Substitutions in a minibinder against a DcrB-related protein from Pantoea anthophila

The site on this DcrB-related protein from Pantoea anthophila poses a mixed chemical problem. Aromatic and aliphatic side chains lie among amides, hydroxyls and charges, spread over strands, loops and a helix. A binder must cover the nonpolar patches while replacing the hydrogen bonds to water that it takes from polar groups. All structures and outcomes here come from prediction, and none is measured.

Target: MKNHLACLEGKVSFNEDVNVQNLDFIKFRTGQQISVSRDRLPEGNTFHDHISQQLSNAHKVFNRFNLVKMEKFAEQTPFTDVIHIIYNFSSGPAAEQRAWQVTYACLFANEKIMNFTSVYPDEEAMKNESNRLYHCVTNFIMNKN

Starting binder: NDDDDLEELVLKFAIEALSSEDPLESFKKFKDEAEELFFESNDDDDDDDDREDYLGIMQAISAALQLFLQFVNDKNQ

Predicted complex (target, then binder):
């Protein structure tokens, strides 16, 4: 069980079990943002079943959720497995305004997951600007430690 | 300004969700607050500003969704 924080600058230990959550943001001058979140594959779950469950949970929180793509990303990456996910949703009374979300869920070290996510104002913006997200996944460099 | 308010709201959601027994309820509360902030901005702004405000709100909701999915997974373990 985890009882410590380990970060770039060092570590601190506790006398109790802790949960540590991290969310990284990368914001570009164009206003585009990439979010990086972490997750752990539960013991006994396949990677695809875990991601399917996460999408089911996302569906529950949006009335107008539309899954467009969930497929294995077949290009070479430093990760063990990658699932490419595209969906869109709307929020508030402007039902015709939809956000398009792209997530690459990236499995490594058998059980660790990194999710790289961007949100776009429409499908055209997604198609024009998604190279930054693609670059994160295809050019990621693992730490040796 | 509106970007700072939304970043503050995402942080507030993350803190509440970490201590909450029900991350779904925490996310719904955040979503309602984010939508309310969007409507206040539109009342005073012209149409060009509405598109930037909408994207900012959707980015915040997406960030909160990622945290929500993590919290649900953590509670199931």
């Amino acid at each position: 069980m985890k009882n410590h924080l380990a970060c770039l600058e060092g570590k601190v230990s506790f006398n109790e079990d802790v949960n540590v959550q991290n969310l990284d943001f990368i914001k570009f001058r164009t206003g585009q943002q990439i979010s990086v979140s972490r997750d752990r594959l539960p013991e006994g779950n396949t990677f695809h079943d875990h991601i399917s469950q996460q999408l089911s949970n996302a569906h529950k929180v949006f009335n107008r959720f539309n899954l467009v793509k969930m497929e294995k990303f077949a290009e070479q990456t430093p990760f063990t497995d990658v699932i490419h996910i595209i969906y869109n949703f709307s929020s508030g009374p402007a039902a015709e305004q939809r956000a398009w979300q792209v997530t690459y869920a990236c499995l490594f070290a058998n059980e660790k997951i990194m999710n790289f996510t961007s949100v776009y104002p429409d499908e055209e913006a997604m198609k024009n600007e998604s190279n930054r997200l693609y670059h994160c996944v295809t050019n990621f460099i693992m730490n040796k430690n | 300004n509106d970007d700072d308010d939304l970043e503050e709201l995402v942080l507030k959601f993350a803190i509440e969700a970490l201590s909450s027994e029900d991350p779904l309820e925490s996310f719904k509360k955040f979503k309602d607050e984010a939508e309310e902030l969007f409507f206040e901005s539109n009342d005073d702004d012209d149409d060009d500003d509405d598109r930037e405000d909408y994207l900012g709100i959707m980015q915040a909701i997406s960030a909160a969704l990622q945290l929500f999915l993590q919290f649900v997974n953590d509670k199931n373990q």

The binder has 77 residues and rests mainly on its third helix, with support from the second. Each mutant is compared with the running best, initially the starting design.

(1) I61K+L65K is predicted to bind more weakly and is dropped. In helix 3 of the binder, Ile61 lies against target Phe62 and Phe89, and Leu65 against target Ala58, Phe62 and Tyr87. The mutant cannot be placed reliably, so its contacts are unknown. Burying charged amines in this nonpolar patch is a likely cost.

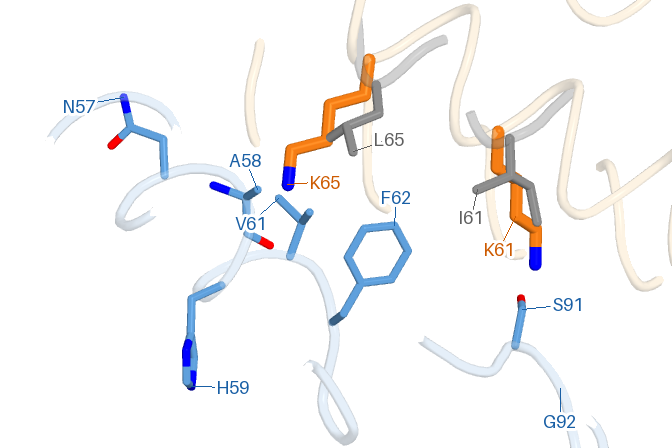
I61K+L65K, laid onto the earlier pose near target Ala58, Val61 and Phe62, with old side chains gray, new ones orange and target residues blue. In every panel, a dashed line is a polar contact in that particular model; some don't hold up in repeat predictions, and the text doesn't count them.

(2) With E35S+I61Y, computed binding goes down, and the starting design stays. Binder Glu35, in helix 2, hydrogen-bonds to target Ser91 and the Gly92 backbone. Serine may be too short to do so, and tyrosine may crowd the aromatic patch that Ile61 occupies. The mutant's placement is too uncertain to test either idea.

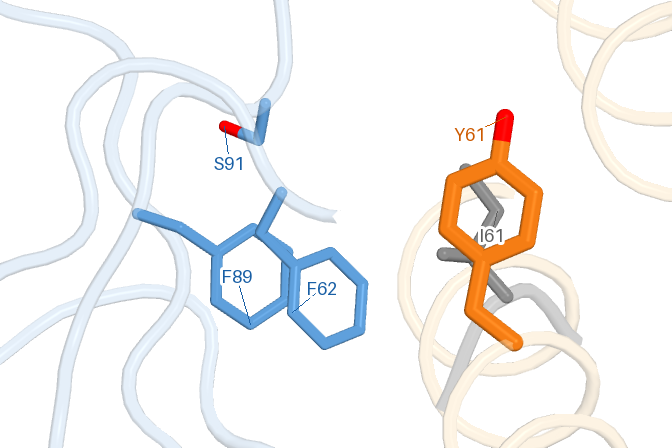
I61Y beside target Phe62, Phe89 and Ser91.

(3) Q66K+Q70E, both in helix 3, is expected to hurt and is set aside. Binder Gln66 touches target Ser37, while Gln70 lies against target Arg38 and hydrogen-bonds to its backbone. Charges may suit these strand residues less well than neutral amides, but no dependable binding mode emerges to show why.

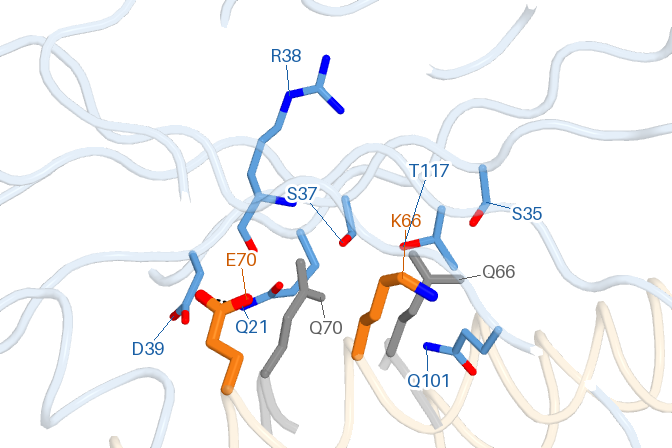
Q66K+Q70E near target Ser37, Arg38 and Asp39.

(4) E35I+L65F is predicted to bind more tightly and becomes the running best. Binder Phe65 keeps leucine's contacts with target Ala58 and Phe62, trading Tyr87 for Asn57 and Val61. Binder Lys28 and Lys31 also reach target Val61. Ile35 gives up the glutamate's hydrogen bonds and only grazes target Ser91 and Gly92. Broader coverage of the target helix plausibly outweighs that loss, although neither substitution is tested alone.

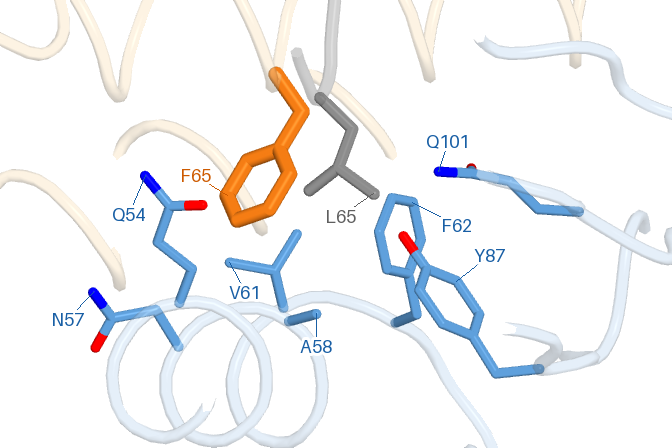
L65F among target Asn57, Ala58, Val61 and Phe62.

(5) D74V+Q77Y is computed to be unfavorable and is not kept. At the end of helix 3, binder Asp74 hydrogen-bonds to target Gln21, whereas valine merely brushes target Asn19. In the tail, Gln77 has a faint contact with target Arg40 and tyrosine finds no lasting partner. The mutant seems to surrender a polar interaction without useful packing in return.

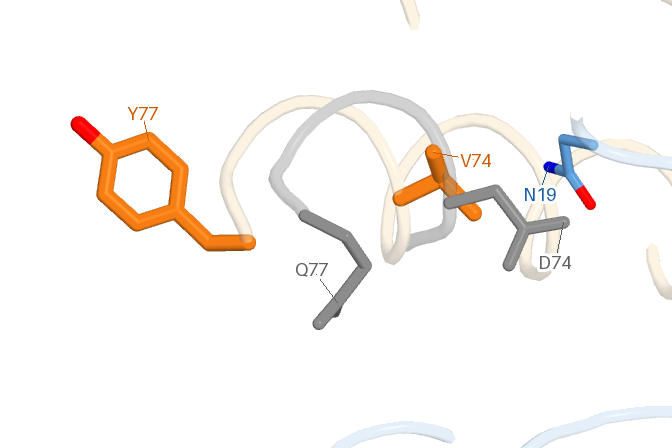
D74V+Q77Y near target Asn19, with the old binder laid onto the new pose.

(6) M58A+Q70N leaves computed binding about level, and the running best stands. In helix 3, binder Met58 spans target Phe89, Ser91 and Ala99, but alanine reaches only Phe89. Asn70 exchanges glutamine's contacts with target Gln21 and Arg38 for a hydrogen bond to the Arg38 backbone. New contacts from binder Phe71 and Asp74 to target Asn19 may offset the losses.

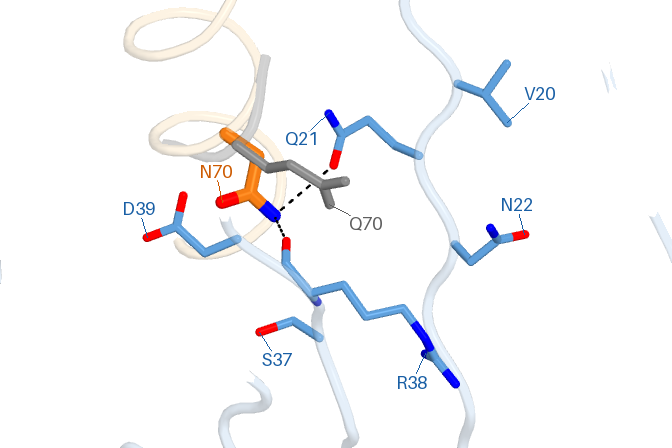
Q70N near target Gln21, Arg38 and Asp39.

(7) I35M+Q70R is predicted to be tolerated, with no clear gain, and is not adopted. Binder Met35 skims target Ser91 and Gly92 much as isoleucine does. Arg70 loses the hydrogen bond to target Gln21 but still lies against it, reaches Asp39 and bonds to the Arg38 backbone. One polar arrangement apparently replaces another of similar value.

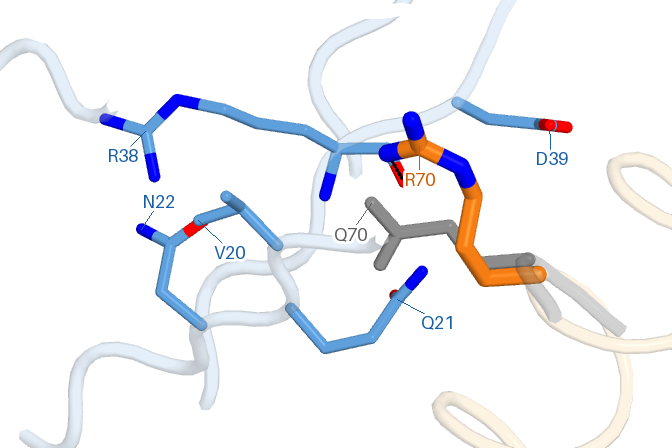
Q70R near target Gln21, Arg38 and Asp39.

(8) For F13M+S62A, computed binding goes up, and both substitutions are carried forward. Binder position 13, in helix 1, has no persistent target contact in either form. In helix 3, Ala62 loses serine's hydrogen bond to target Gln101 and sits lightly against Gln101, Thr117 and Val119. Binder Gln59 gains hydrogen bonds to target Ser35 and the Thr117 backbone. Alanine, small and helix-favoring, may seat the helix better on the strands, although Met13 could contribute indirectly.

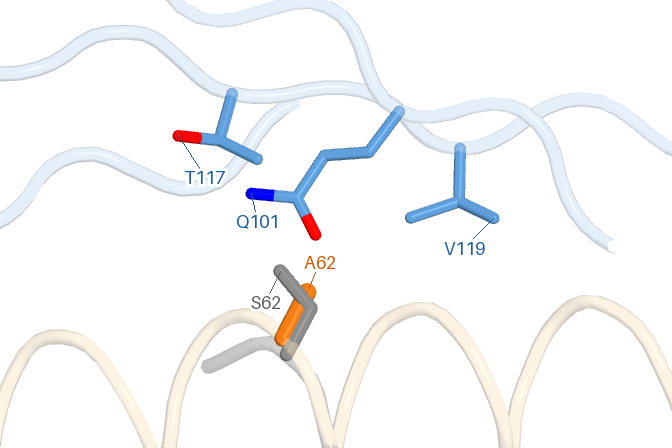
S62A facing target Gln101, Thr117 and Val119.

(9) Y54I+F71Q, both in helix 3, is predicted to be advantageous and becomes the running best. Binder Tyr54 packs and hydrogen-bonds with target Ser91 and Gln97, while isoleucine hardly reaches Ser91. Gln71 keeps phenylalanine's contact with target Gln21 but not with Asn19. Binder Leu55 and Gln59 gain packing on target Val119, which hints at a shift in seating. With both substituted positions losing contacts, the gain is not fully explained.

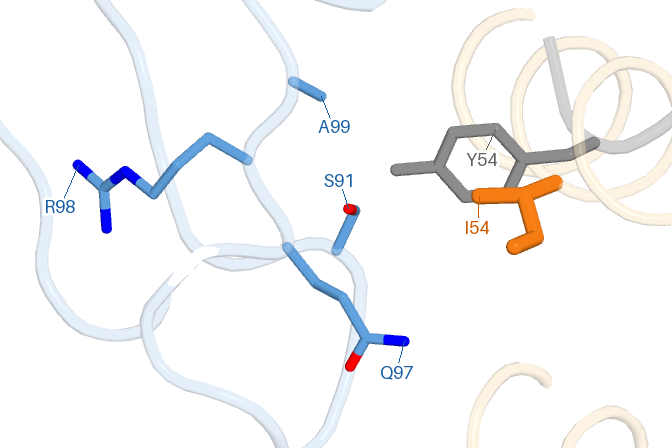
Y54I near target Ser91, Gln97 and Ala99.

(10) Q71E+N73S is predicted to bind much more weakly and is discarded. Late in helix 3, binder Glu71 adds hydrogen bonds to target Asn19 and Gln21. Ser73 retains asparagine's bond to the target Arg40 backbone but loses the one to Asp39. That loss, or the cost of desolvating a new carboxylate, may outweigh the added bonds.

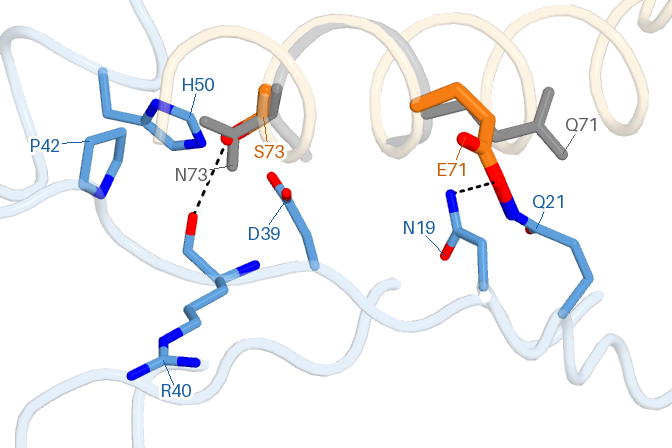
Q71E+N73S near target Asn19, Gln21, Asp39 and Arg40.

(11) D50V+Q70N is expected to hurt, so the running best is unchanged. Binder position 50, early in helix 3, stays clear of the target. Asn70 replaces packing on target Arg38 with a bond to its backbone, while binder Asn73 loses its hydrogen bonds to target Asp39 and Arg40. The binder's Asp3 salt bridge to target Lys27 also disappears. These indirect losses may explain the decline.

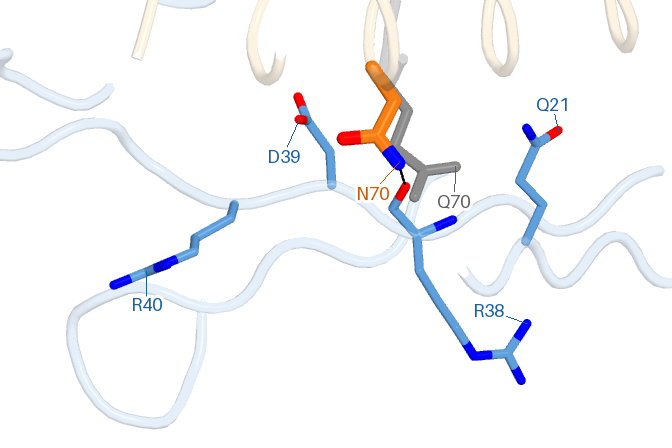
Q70N beside target Arg38, Asp39 and Arg40.

(12) With M58H+A62P, computed binding goes down sharply, and the mutant is dropped. Binder His58 keeps only target Ser91, losing methionine's contacts with Phe89 and Ala99. Pro62 presses on target Val119, but binder Leu55 and Ile61 lose nonpolar contacts. Proline lacks the backbone NH that a helix needs and probably distorts helix 3. It is the likelier cause, since shortening Met58 is tolerated in mutant 6.

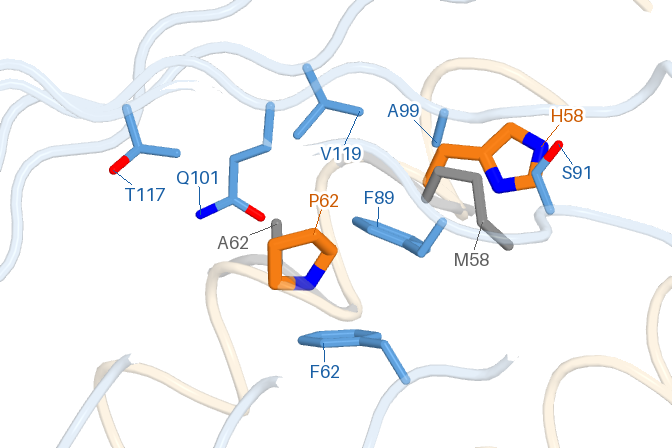
M58H+A62P near target Phe89, Ser91, Ala99 and Val119.

(13) K28L+Q59I is computed to be strongly unfavorable and is not retained. In helix 2, binder Leu28 touches target Val61 as lysine does, but neighboring Lys31 loses that contact and Asp32 loses its hydrogen bond to target Asn63. Binder Ile59 adds target Ser35 and Ser118 to glutamine's contacts with Gln33 and Val119. The extra packing may be a poor trade, because isoleucine covers polar groups it cannot bond to.

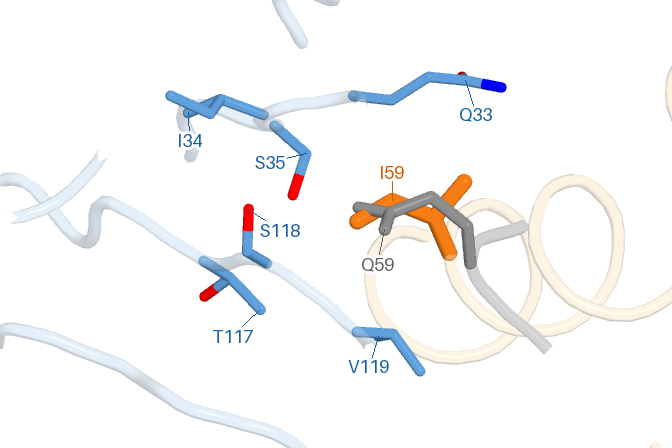
Q59I among target Gln33, Ser35, Ser118 and Val119.

(14) D3N+Q70L is predicted to be very damaging and is set aside. Neutralizing binder Asp3, in helix 1, removes its salt bridge to target Lys27. Leu70 extends its packing from target Arg38 to Gln21 and Asp39, while binder Asn73 loses its bond to Asp39. A hydrocarbon side chain probably suits this polar patch poorly, though the two effects cannot be separated.

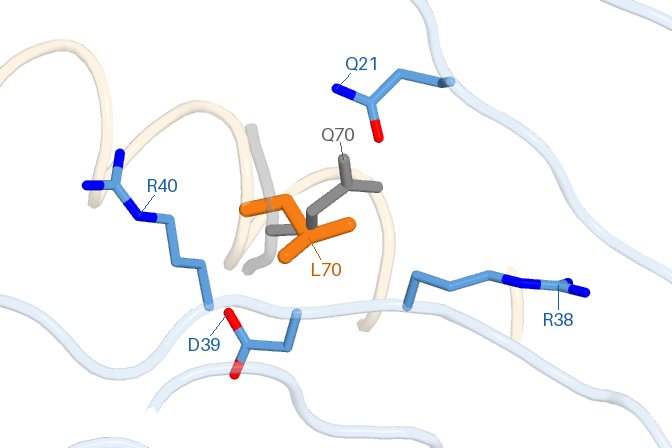
Q70L against target Gln21, Arg38 and Asp39.

(15) L55Y+A62H is predicted to bind far more weakly, and the running best holds. In helix 3, binder Tyr55 keeps leucine's contacts with target Tyr120 and Pro121, leaves Val119, reaches Gly31, Gln32 and Ala125, and hydrogen-bonds to Glu129. Binder His62 bonds to target Gln101 and presses on Thr117 and Val119. However, binder Ile61 loses target Phe62, and binder Gln70 loses target Arg38. The bulkier side chains may prop the helix away from its seat.

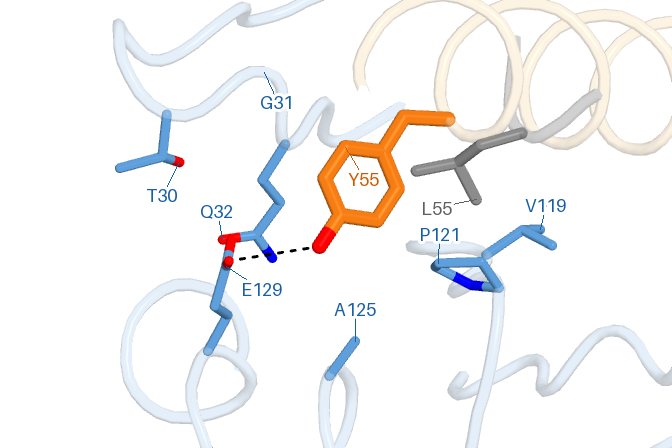
L55Y near target Gly31, Gln32, Pro121 and Glu129.

(16) A14V+F39W is expected to help and becomes the running best. Binder position 14, in helix 1, stays out of contact. In helix 2, Trp39 preserves phenylalanine's packing on target Gly92, Pro93 and Gln97 and adds a hydrogen bond to the Ser91 backbone. The indole offers both a flat face and an NH donor, a plausible advantage on this loop. Binder Gln59 and Gln66 gain bonds to target Ser35 and Asn115, respectively. The Asp3 salt bridge is lost, so it appears dispensable.

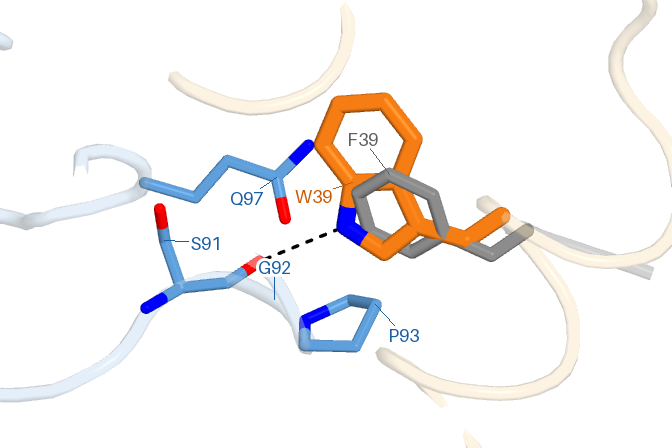
F39W against target Ser91, Gly92, Pro93 and Gln97.

(17) For I54F+N73S, computed binding goes down, and neither substitution is kept. Binder Phe54 packs against target Ser91 and Pro121, more fully than isoleucine does. Ser73 loses both of asparagine's hydrogen bonds, to target Asp39 and the Arg40 backbone, and makes only glancing contacts. Together with mutant 10, this suggests that serine is too short here.

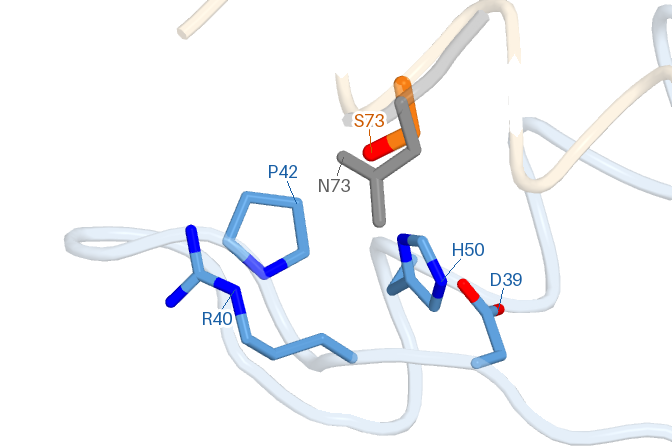
N73S near target Asp39, Arg40, Pro42 and His50.

(18) D48G+Q70N is computed to be unfavorable and is dropped. Binder position 48 makes no lasting target contact, although glycine may loosen the start of helix 3. Asn70 again swaps packing on target Arg38 for a backbone bond, and binder Asn73 loses both its hydrogen bonds. That loss also accompanies the decline in mutant 11 but is absent from the neutral mutant 6, so it may matter more than Asn70 itself.

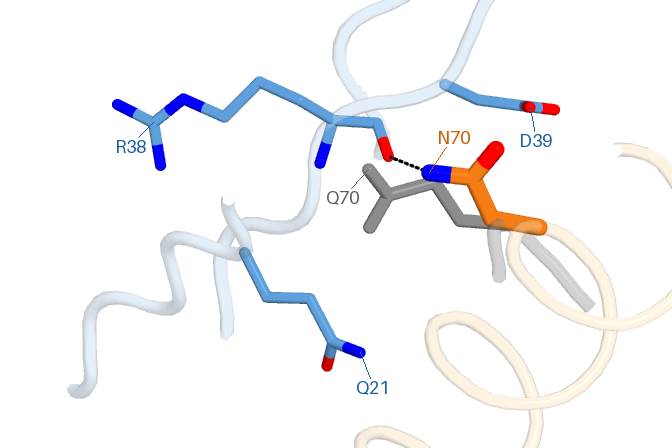
Q70N near target Gln21, Arg38 and Asp39.

The best design overall is mutant 16, which carries F13M+A14V+E35I+F39W+Y54I+S62A+L65F+F71Q. It is predicted to bind much more tightly than the starting design, and its interface is modelled with confidence.

Final binder: NDDDDLEELVLKMVIEALSSEDPLESFKKFKDEAIELFWESNDDDDDDDDREDILGIMQAIAAAFQLFLQQVNDKNQ

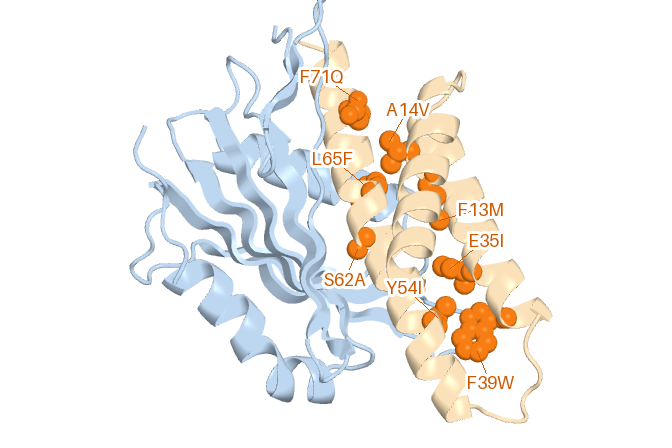
The final complex, with the target pale blue, the binder pale orange and side chains that differ from the start as orange spheres.

The predictions favor a binder with a nonpolar center and well-placed polar side chains around it, although paired substitutions leave individual contributions uncertain. Binder Ile61 and Phe65 cover target Phe62 and the adjoining helix, with support from helix 2 at target Val61. Binder Leu55 lies on target Tyr120 and Pro121, and Met58 on target Phe89, where a smaller residue appears tolerable. Binder position 62 favors a small, helix-forming side chain, and position 39 an aromatic that can also donate a hydrogen bond.

Along the target's polar strands and neighboring loop, the predictions favor neutral amides at binder positions 59, 66, 70, 71 and 73, with arginine also tolerated at 70. Asn73 seems especially worth preserving for its bonds to target Asp39 and Arg40. They disfavor lysines in the nonpolar center, proline or bulk at binder position 62, hydrocarbons at 59 and 70, and serine at 73. Extra contacts at one position are not expected to help when they cost interactions elsewhere along the helix.